Scientist: The target is excinuclease ABC subunit B from Alphaproteobacteria: MRLILTFLFLAAMPAHAWQATTDGRLCVLTHSEAQGDVRLTYDPAGPAYSITLRRPAPWPDAPVLALRFDGPRGLTITTDRHVMADANTSLTVTDRGFGNVLNGLEFNDEATALIGDQTTRFSLKGAAPEVRIFRDCTVAGLV

The starting minibinder is: MKRFQVIISGKASDKDIFEVLKIIAKRGIKPDWLSDDPDKEPYKIEILPFGKNELIIDLYKDGNEEKIKIILAEKKKQ

Predicted complex (target, then binder):
Amino acid sequence: MRLILTFLFLAAMPAHAWQATTDGRLCVLTHSEAQGDVRLTYDPAGPAYSITLRRPAPWPDAPVLALRFDGPRGLTITTDRHVMADANTSLTVTDRGFGNVLNGLEFNDEATALIGDQTTRFSLKGAAPEVRIFRDCTVAGLV
Amino acid sequence: MKRFQVIISGKASDKDIFEVLKIIAKRGIKPDWLSDDPDKEPYKIEILPFGKNELIIDLYKDGNEEKIKIILAEKKKQ
Repeated sequence: MRLILTFLFLAAMPAHAWQATTDGRLCVLTHSEAQGDVRLTYDPAGPAYSITLRRPAPWPDAPVLALRFDGPRGLTITTDRHVMADANTSLTVTDRGFGNVLNGLEFNDEATALIGDQTTRFSLKGAAPEVRIFRDCTVAGLV
Repeated sequence: MKRFQVIISGKASDKDIFEVLKIIAKRGIKPDWLSDDPDKEPYKIEILPFGKNELIIDLYKDGNEEKIKIILAEKKKQ
């Protein structure tokens, strides 16, 4: 019994590119980098969108969050509806409409979350086609 | 309590954005990015070149525009 096995394998663990998928009835859009993770969902049963920003370290607990989008159609949007979880490493915003969020992600080059004294930046390379797939899912989810 | 769609248009530094967030909190403005409706009245922040650190926040309510001038603290480098 000599093994042939194997091998081996070796997967480098890449940063996860922007990817649109589904999870049951949810439309999902995800991205991972060393500084943190982004996960958007749309639940047609709400209906509701959410975006969750996760860091390896806690977010500051401050009253207002901004998302800044830098690029050809840049803008900065603000909210006080963010909710902390997981020892403040997870920050979630849930709303019925995400048009400004989706436009920011689709048409720009970088997104920045600003809260307290923390800035956290996410690349938007490759996001546009996946945002379009996510939007298409949100329309189809009406069924 | 009324909620407002508060958007900062144009280019803004991290420092300027943090000052705006402090103003939003101090004024008790309830910001919300909920809307796909382009007819919503966003709040607009402008930095005017008057030789001072000043911002103008354009508030739109029911078709009316109100401008609030806010003077930033001089030389805060944070």

Colleague: All structures and binding effects here come from computation, not measurement.

Scientist: What about leucine in place of Phe18 and valine in place of Ile24 in the binder? Phe18 lies against target Leu114 through Asp117 and Thr119, and Ile24 against target Val64 and Thr78.

Colleague: Predicted affinity decreases, so the starting design remains the current lead. Leu18 keeps only target Leu114 and Asp117, and Val24 just grazes target Val64. Shrinking both side chains probably loosens the helix's fit.

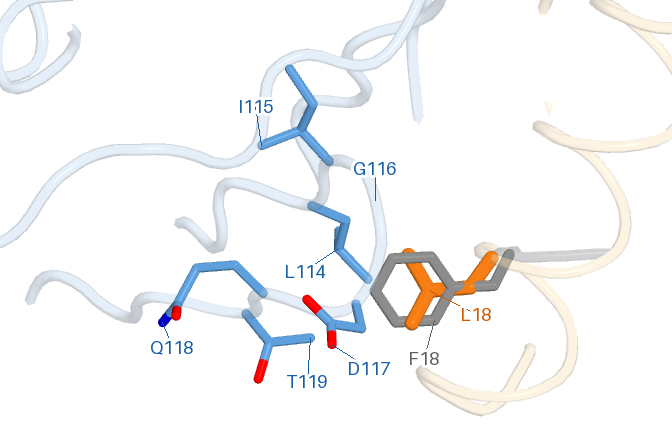
Leucine (orange) in place of binder Phe18 (gray), with target Leu114 through Thr119 (blue). Only one of the repeated predictions is pictured each time, with dashes for its possible hydrogen bonds; a bond that most other predictions lack is treated as absent in the text.

Scientist: Suppose leucine in place of Phe18 comes with phenylalanine in place of Trp33, a loop residue nestled among target Ile51, Leu67, Ile77, Val93, Phe98 and Val101?

Colleague: The pair is predicted to be tolerated, but isn't kept. Phe33 loses target Ile51 and Phe98 while gaining a backbone hydrogen bond with Thr78, which may compensate.

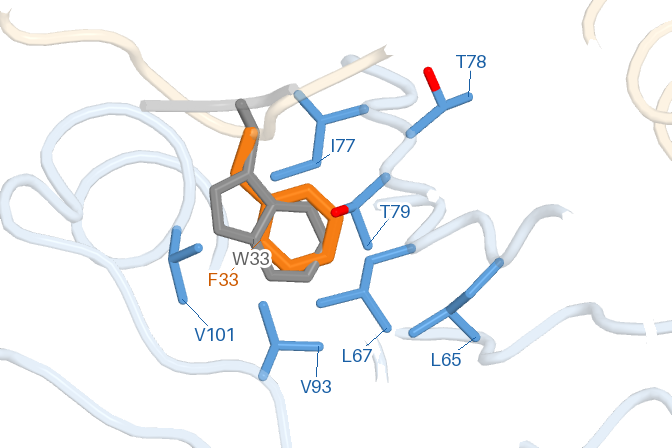
Phenylalanine in place of binder Trp33, with target Leu67, Ile77, Val93 and Val101.

Scientist: And phenylalanine in place of Trp33 in that hydrophobic pocket, with asparagine in place of Leu34, which skims target Asp95 and Gly97?

Colleague: The modelled interaction gets stronger, making this the current lead. Phe33's backbone hydrogen-bonds to target Thr78 and Asn100, and Asn34 to the target backbone at Gly97, Gly99 and Asn100. Together they may seat the loop better.

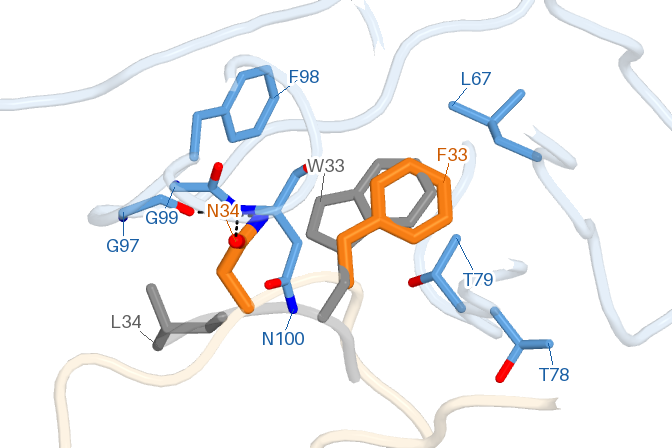
Phenylalanine and asparagine in place of binder Trp33 and Leu34, with target Thr78 and Gly97 through Asn100.

Scientist: What about alanine in place of that hydrogen-bonding Asn34, plus isoleucine in place of Asp58, which has no lasting target contact?

Colleague: Predicted affinity is about unchanged, and neither is kept. Ala34 only brushes the target and Ile58 stays clear, suggesting the asparagine's hydrogen bonds are dispensable.

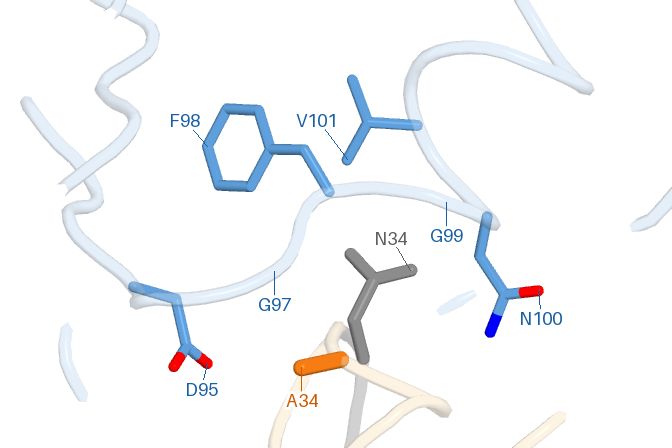
Alanine in place of binder Asn34, with target Asp95, Gly97 and Asn100.

Scientist: Binder Asp14 forms salt bridges with target Arg68 and Arg121, while Ile24 meets target Val64 and Thr78. What about tryptophan in place of Asp14 and glutamine in place of Ile24?

Colleague: This candidate is expected to be a far weaker binder. It cannot be placed reliably, so blaming lost charge pairing and hydrophobic contact is only an inference.

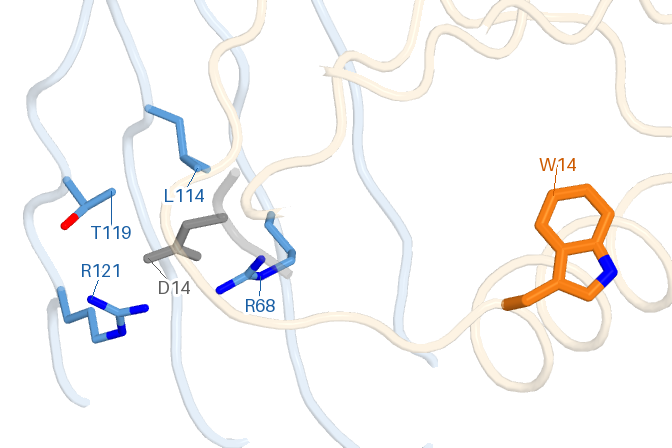
Tryptophan in place of binder Asp14, overlaid on the earlier pose, with target Arg68 and Arg121.

Scientist: How about phenylalanine in place of Gln5, which hydrogen-bonds to target Asn100, and leucine in place of Phe18, beside target Leu114 through Asp117?

Colleague: Predicted affinity increases, and both enter the current lead. Phe5 rests against target Ile77 and Asn100, while Leu18 retains target Leu114, Ile115 and Asp117. The new ring's packing may help, though neither change is isolated.

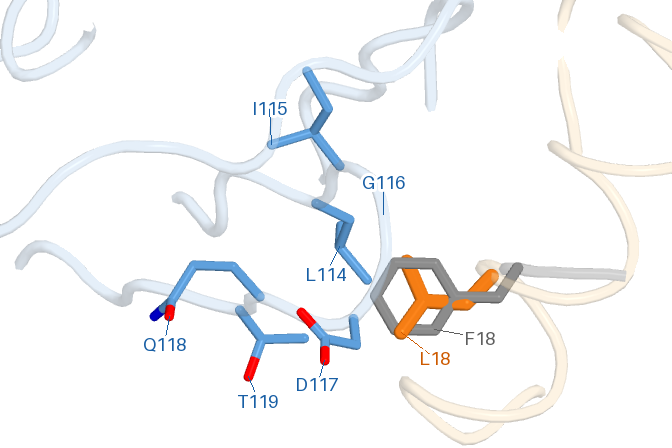
Leucine in place of binder Phe18, with target Leu114 through Thr119.

Scientist: Take alanine in place of Ile7, which touches target Leu75, and tyrosine in place of Asn34, now hydrogen-bonded to target Asp95. What happens?

Colleague: The modelled interaction gets weaker. Ala7 hardly reaches target Leu75, and Tyr34 lies on target Gly97 without the hydrogen bond. Since position 34 tolerates alanine, lost strand packing or tyrosine's bulk seems the likelier cause.

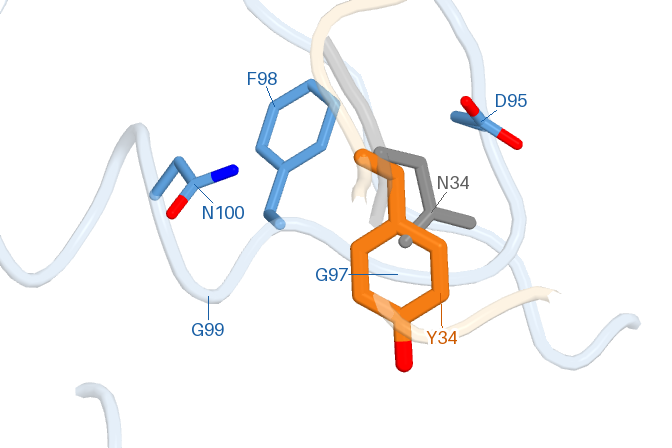
Tyrosine in place of binder Asn34, with target Asp95 and Gly97.

Scientist: And glutamate in place of Asp16 with isoleucine in place of Leu55? Neither original steadily touches the target.

Colleague: They are predicted to be harmless, but aren't carried forward. Both conservative replacements also stay off the interface, which probably explains it.

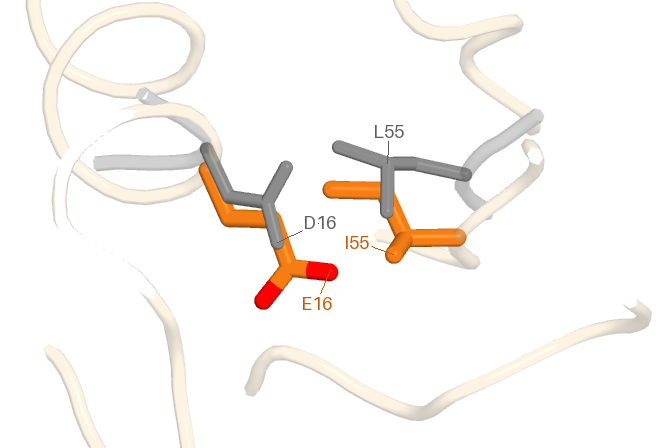
Glutamate and isoleucine in place of binder Asp16 and Leu55, with no target residue nearby.

Scientist: What about tyrosine in place of Ile8, whose backbone pairs with target Thr76, and asparagine in place of Phe33, which fills the pocket?

Colleague: That is predicted to be very damaging. Tyr8 and Asn33 both hydrogen-bond to target Thr78, but the Thr76 pairing goes, as do contacts with target Leu67, Val93 and Val101. Binder Val6 also loses its backbone bonds. New polar contacts apparently cannot offset an emptied pocket and disrupted strand pairing.

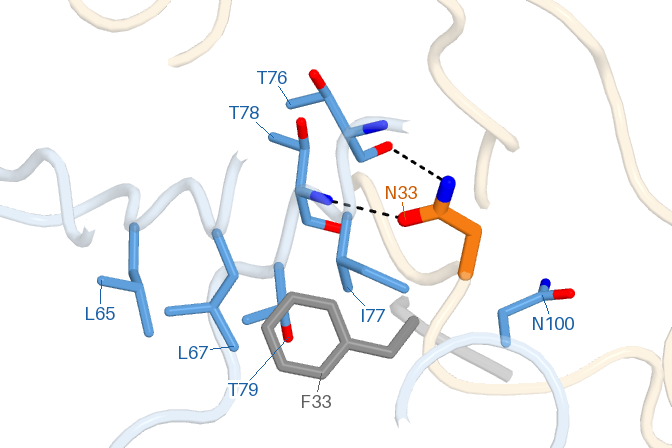
Asparagine in place of binder Phe33, with target Leu67, Thr76, Ile77 and Thr78.

Scientist: Suppose we have phenylalanine in place of Leu21, which contacts target Val64, Ala66 and Leu114, and tryptophan in place of the pocket-filling Phe33?

Colleague: Predicted affinity decreases sharply. Phe21 keeps the same partners and Trp33 adds target Ile51 and Leu65, but binder Phe5 and Leu18 lose packing. The larger rings may push their neighbours out of position.

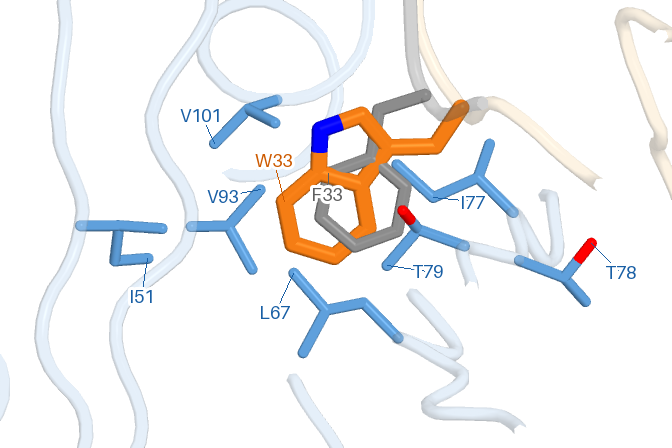
Tryptophan in place of binder Phe33, with target Ile51, Leu67, Ile77 and Val93.

Scientist: What of tyrosine in place of the arginine-paired Asp14, and lysine in place of Pro31, which lies along target Thr78 through Asp80 and bonds to Asp80's backbone?

Colleague: The modelled interaction gets much weaker, and no trustworthy arrangement emerges. Losing the salt bridges is a plausible cause, as is losing proline's restraint on the loop.

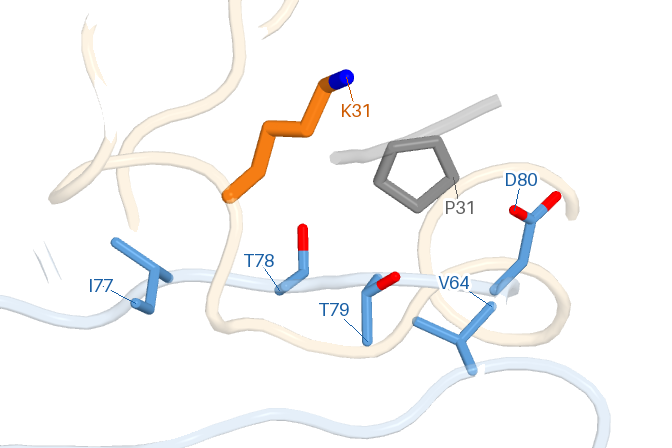
Lysine in place of binder Pro31, overlaid on the earlier pose, with target Thr78 through Asp80.

Scientist: And tryptophan in place of Phe33 in the pocket, with glutamate in place of Asp36, which grazes target Gly97?

Colleague: This is expected to be a weaker binder. Trp33 additionally reaches target Ile51, Leu65 and Phe98, while Glu36 stays peripheral. The contacts don't explain the decline.

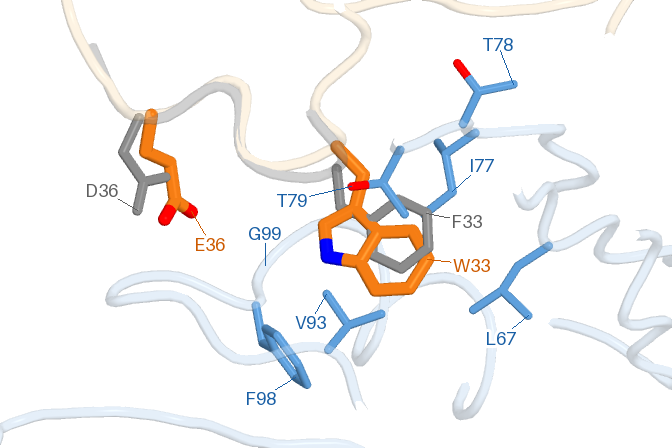
Tryptophan and glutamate in place of binder Phe33 and Asp36, with target Leu67, Ile77 and Phe98.

Scientist: What if tryptophan in place of Phe33 comes with isoleucine in place of Arg3, which forms a salt bridge with target Asp80 and leans on Arg81?

Colleague: The combination is predicted to be very harmful. Trp33 occupies the pocket, but Ile3 makes no lasting contact and binder Phe5 leaves target Ile77. The missing salt bridge probably compounds any cost of tryptophan.

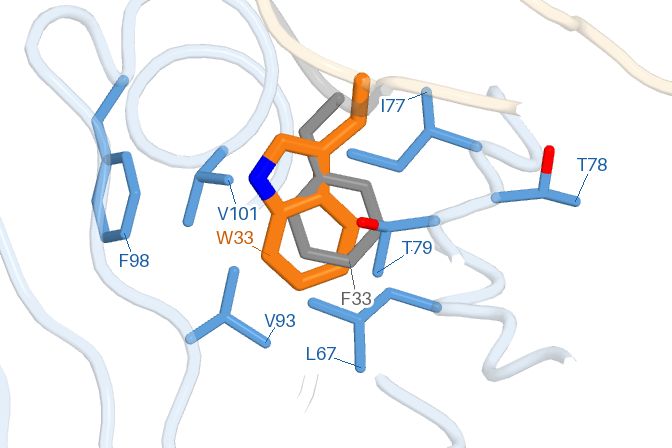
Tryptophan in place of binder Phe33, with target Leu67, Ile77, Val93 and Val101.

Scientist: How about threonine in place of Val6, whose backbone pairs with target Thr78, and leucine in place of Asp32, the salt-bridge partner of target Arg81?

Colleague: Predicted affinity decreases. Thr6 loses the pairing, while Leu32 gains a backbone bond to target Thr78 and touches Arg81 without balancing its charge. Either loss could be responsible.

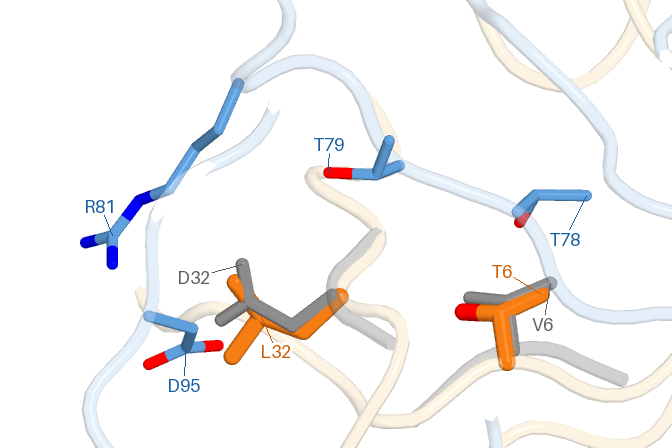
Leucine and threonine in place of binder Asp32 and Val6, with target Thr78 and Arg81.

Scientist: And glycine in place of that same Asp32, with phenylalanine in place of Leu18, which touches target Leu114, Ile115 and Asp117?

Colleague: The modelled interaction gets weaker. Phe18 covers more surface, and Gly32 takes over binder Phe33's backbone bond with target Thr78. The lost salt bridge or a floppier loop may outweigh the added packing.

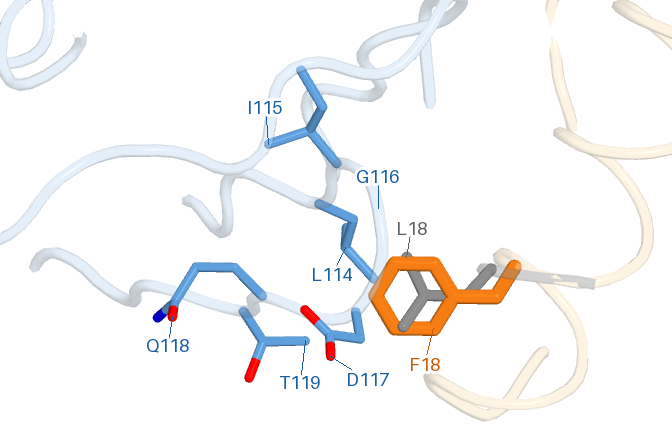
Phenylalanine in place of binder Leu18, with target Leu114 through Thr119.

Scientist: What about lysine in place of Phe4 and phenylalanine in place of Ile45? Neither original holds a contact with the target.

Colleague: The pair is predicted to be advantageous and joins the current lead. Neither new residue engages the target. Elsewhere, binder Asn34 gains hydrogen bonds to target Gly97 and Asn100, while binder Lys30 loses its salt bridge to target Asp80. The effect may be indirect, and its cause is unclear.

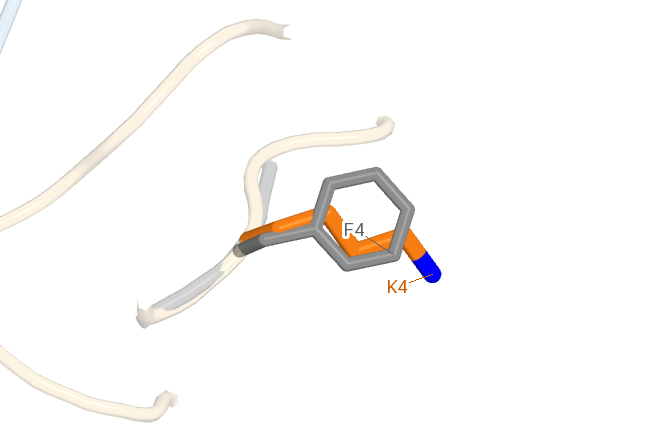
Lysine in place of binder Phe4, with no target residue nearby.

Scientist: Consider glutamate in place of Asp14, which bridges both target arginines, and valine in place of the pocket-filling Phe33. What follows?

Colleague: Predicted affinity decreases greatly. Glu14 keeps the bridge to target Arg121 but not Arg68, and Val33 loses target Leu67 and Val101, along with its backbone bonds. The acid may be too long and the valine too short.

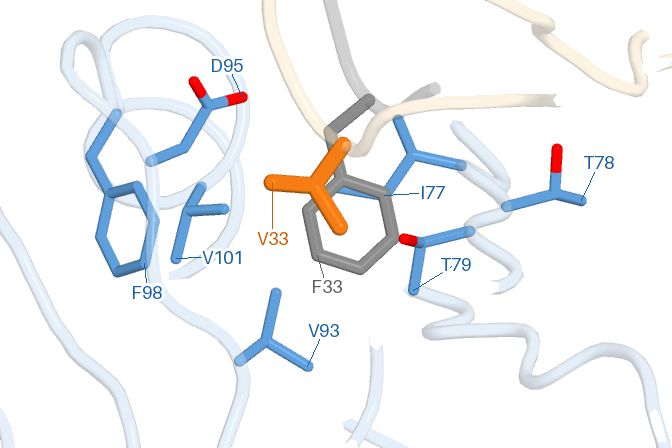
Valine in place of binder Phe33, with target Ile77, Val93, Asp95 and Phe98.

Scientist: And lysine in place of Arg3, with methionine in place of Ile29? Arg3 pairs with target Asp80, which Ile29 only brushes.

Colleague: This candidate is expected to be a much weaker binder. Lys3 loses the salt bridge yet stays near the positive target Arg81, and Met29 has no steady contact. Binder Val6 and Ile7 lose contacts too, so arginine may help anchor that strand.

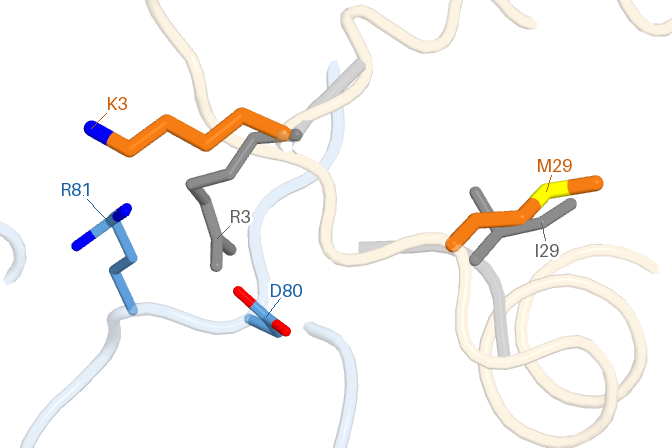
Lysine and methionine in place of binder Arg3 and Ile29, with target Asp80 and Arg81.

Scientist: Which design comes out best overall?

Colleague: The one carrying Lys4, Phe5, Leu18, Phe33, Asn34 and Phe45. Its interface is confidently modelled, and it is expected to be a far stronger binder than the start: MKRKFVIISGKASDKDILEVLKIIAKRGIKPDFNSDDPDKEPYKFEILPFGKNELIIDLYKDGNEEKIKIILAEKKKQ

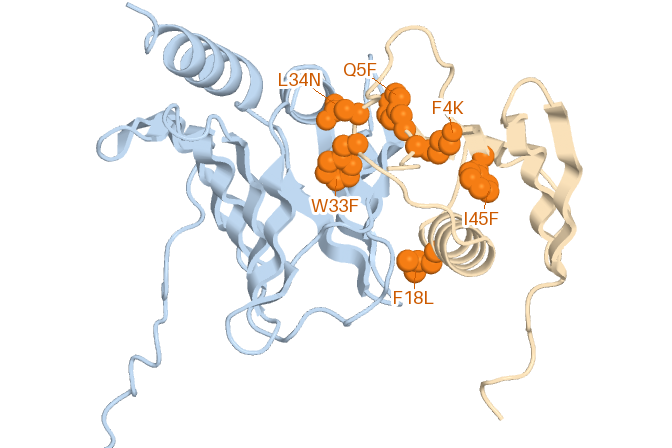
The final complex, with the target pale blue, the binder pale orange and changed side chains as orange spheres.

Scientist: So what does this target want from a binder?

Colleague: The predictions favor a strand whose Val6 and Ile8 pair with the target backbone at Thr78 and Thr76, with binder Ile7 covering target Leu75. Alongside it, they favor an aliphatic helix face, Ile17, Leu18, Leu21 and Ile24, over target Val64, Ala66 and Leu114. Phenylalanine at binder position 33 suits the pocket lined by target Leu67, Ile77, Val93 and Val101, with Pro31 and a compact residue at 34 nearby. Three binder charges complete the fit: Arg3 for target Asp80, Asp14 for target Arg68 and Arg121, and Asp32 for target Arg81.

Because the changes come in pairs, individual blame is uncertain. Still, the predictions disfavor removing those charges, even swapping Arg3 or Asp14 for like-charged residues, disturbing the strand pairing, or putting a small, polar or oversized side chain in the pocket.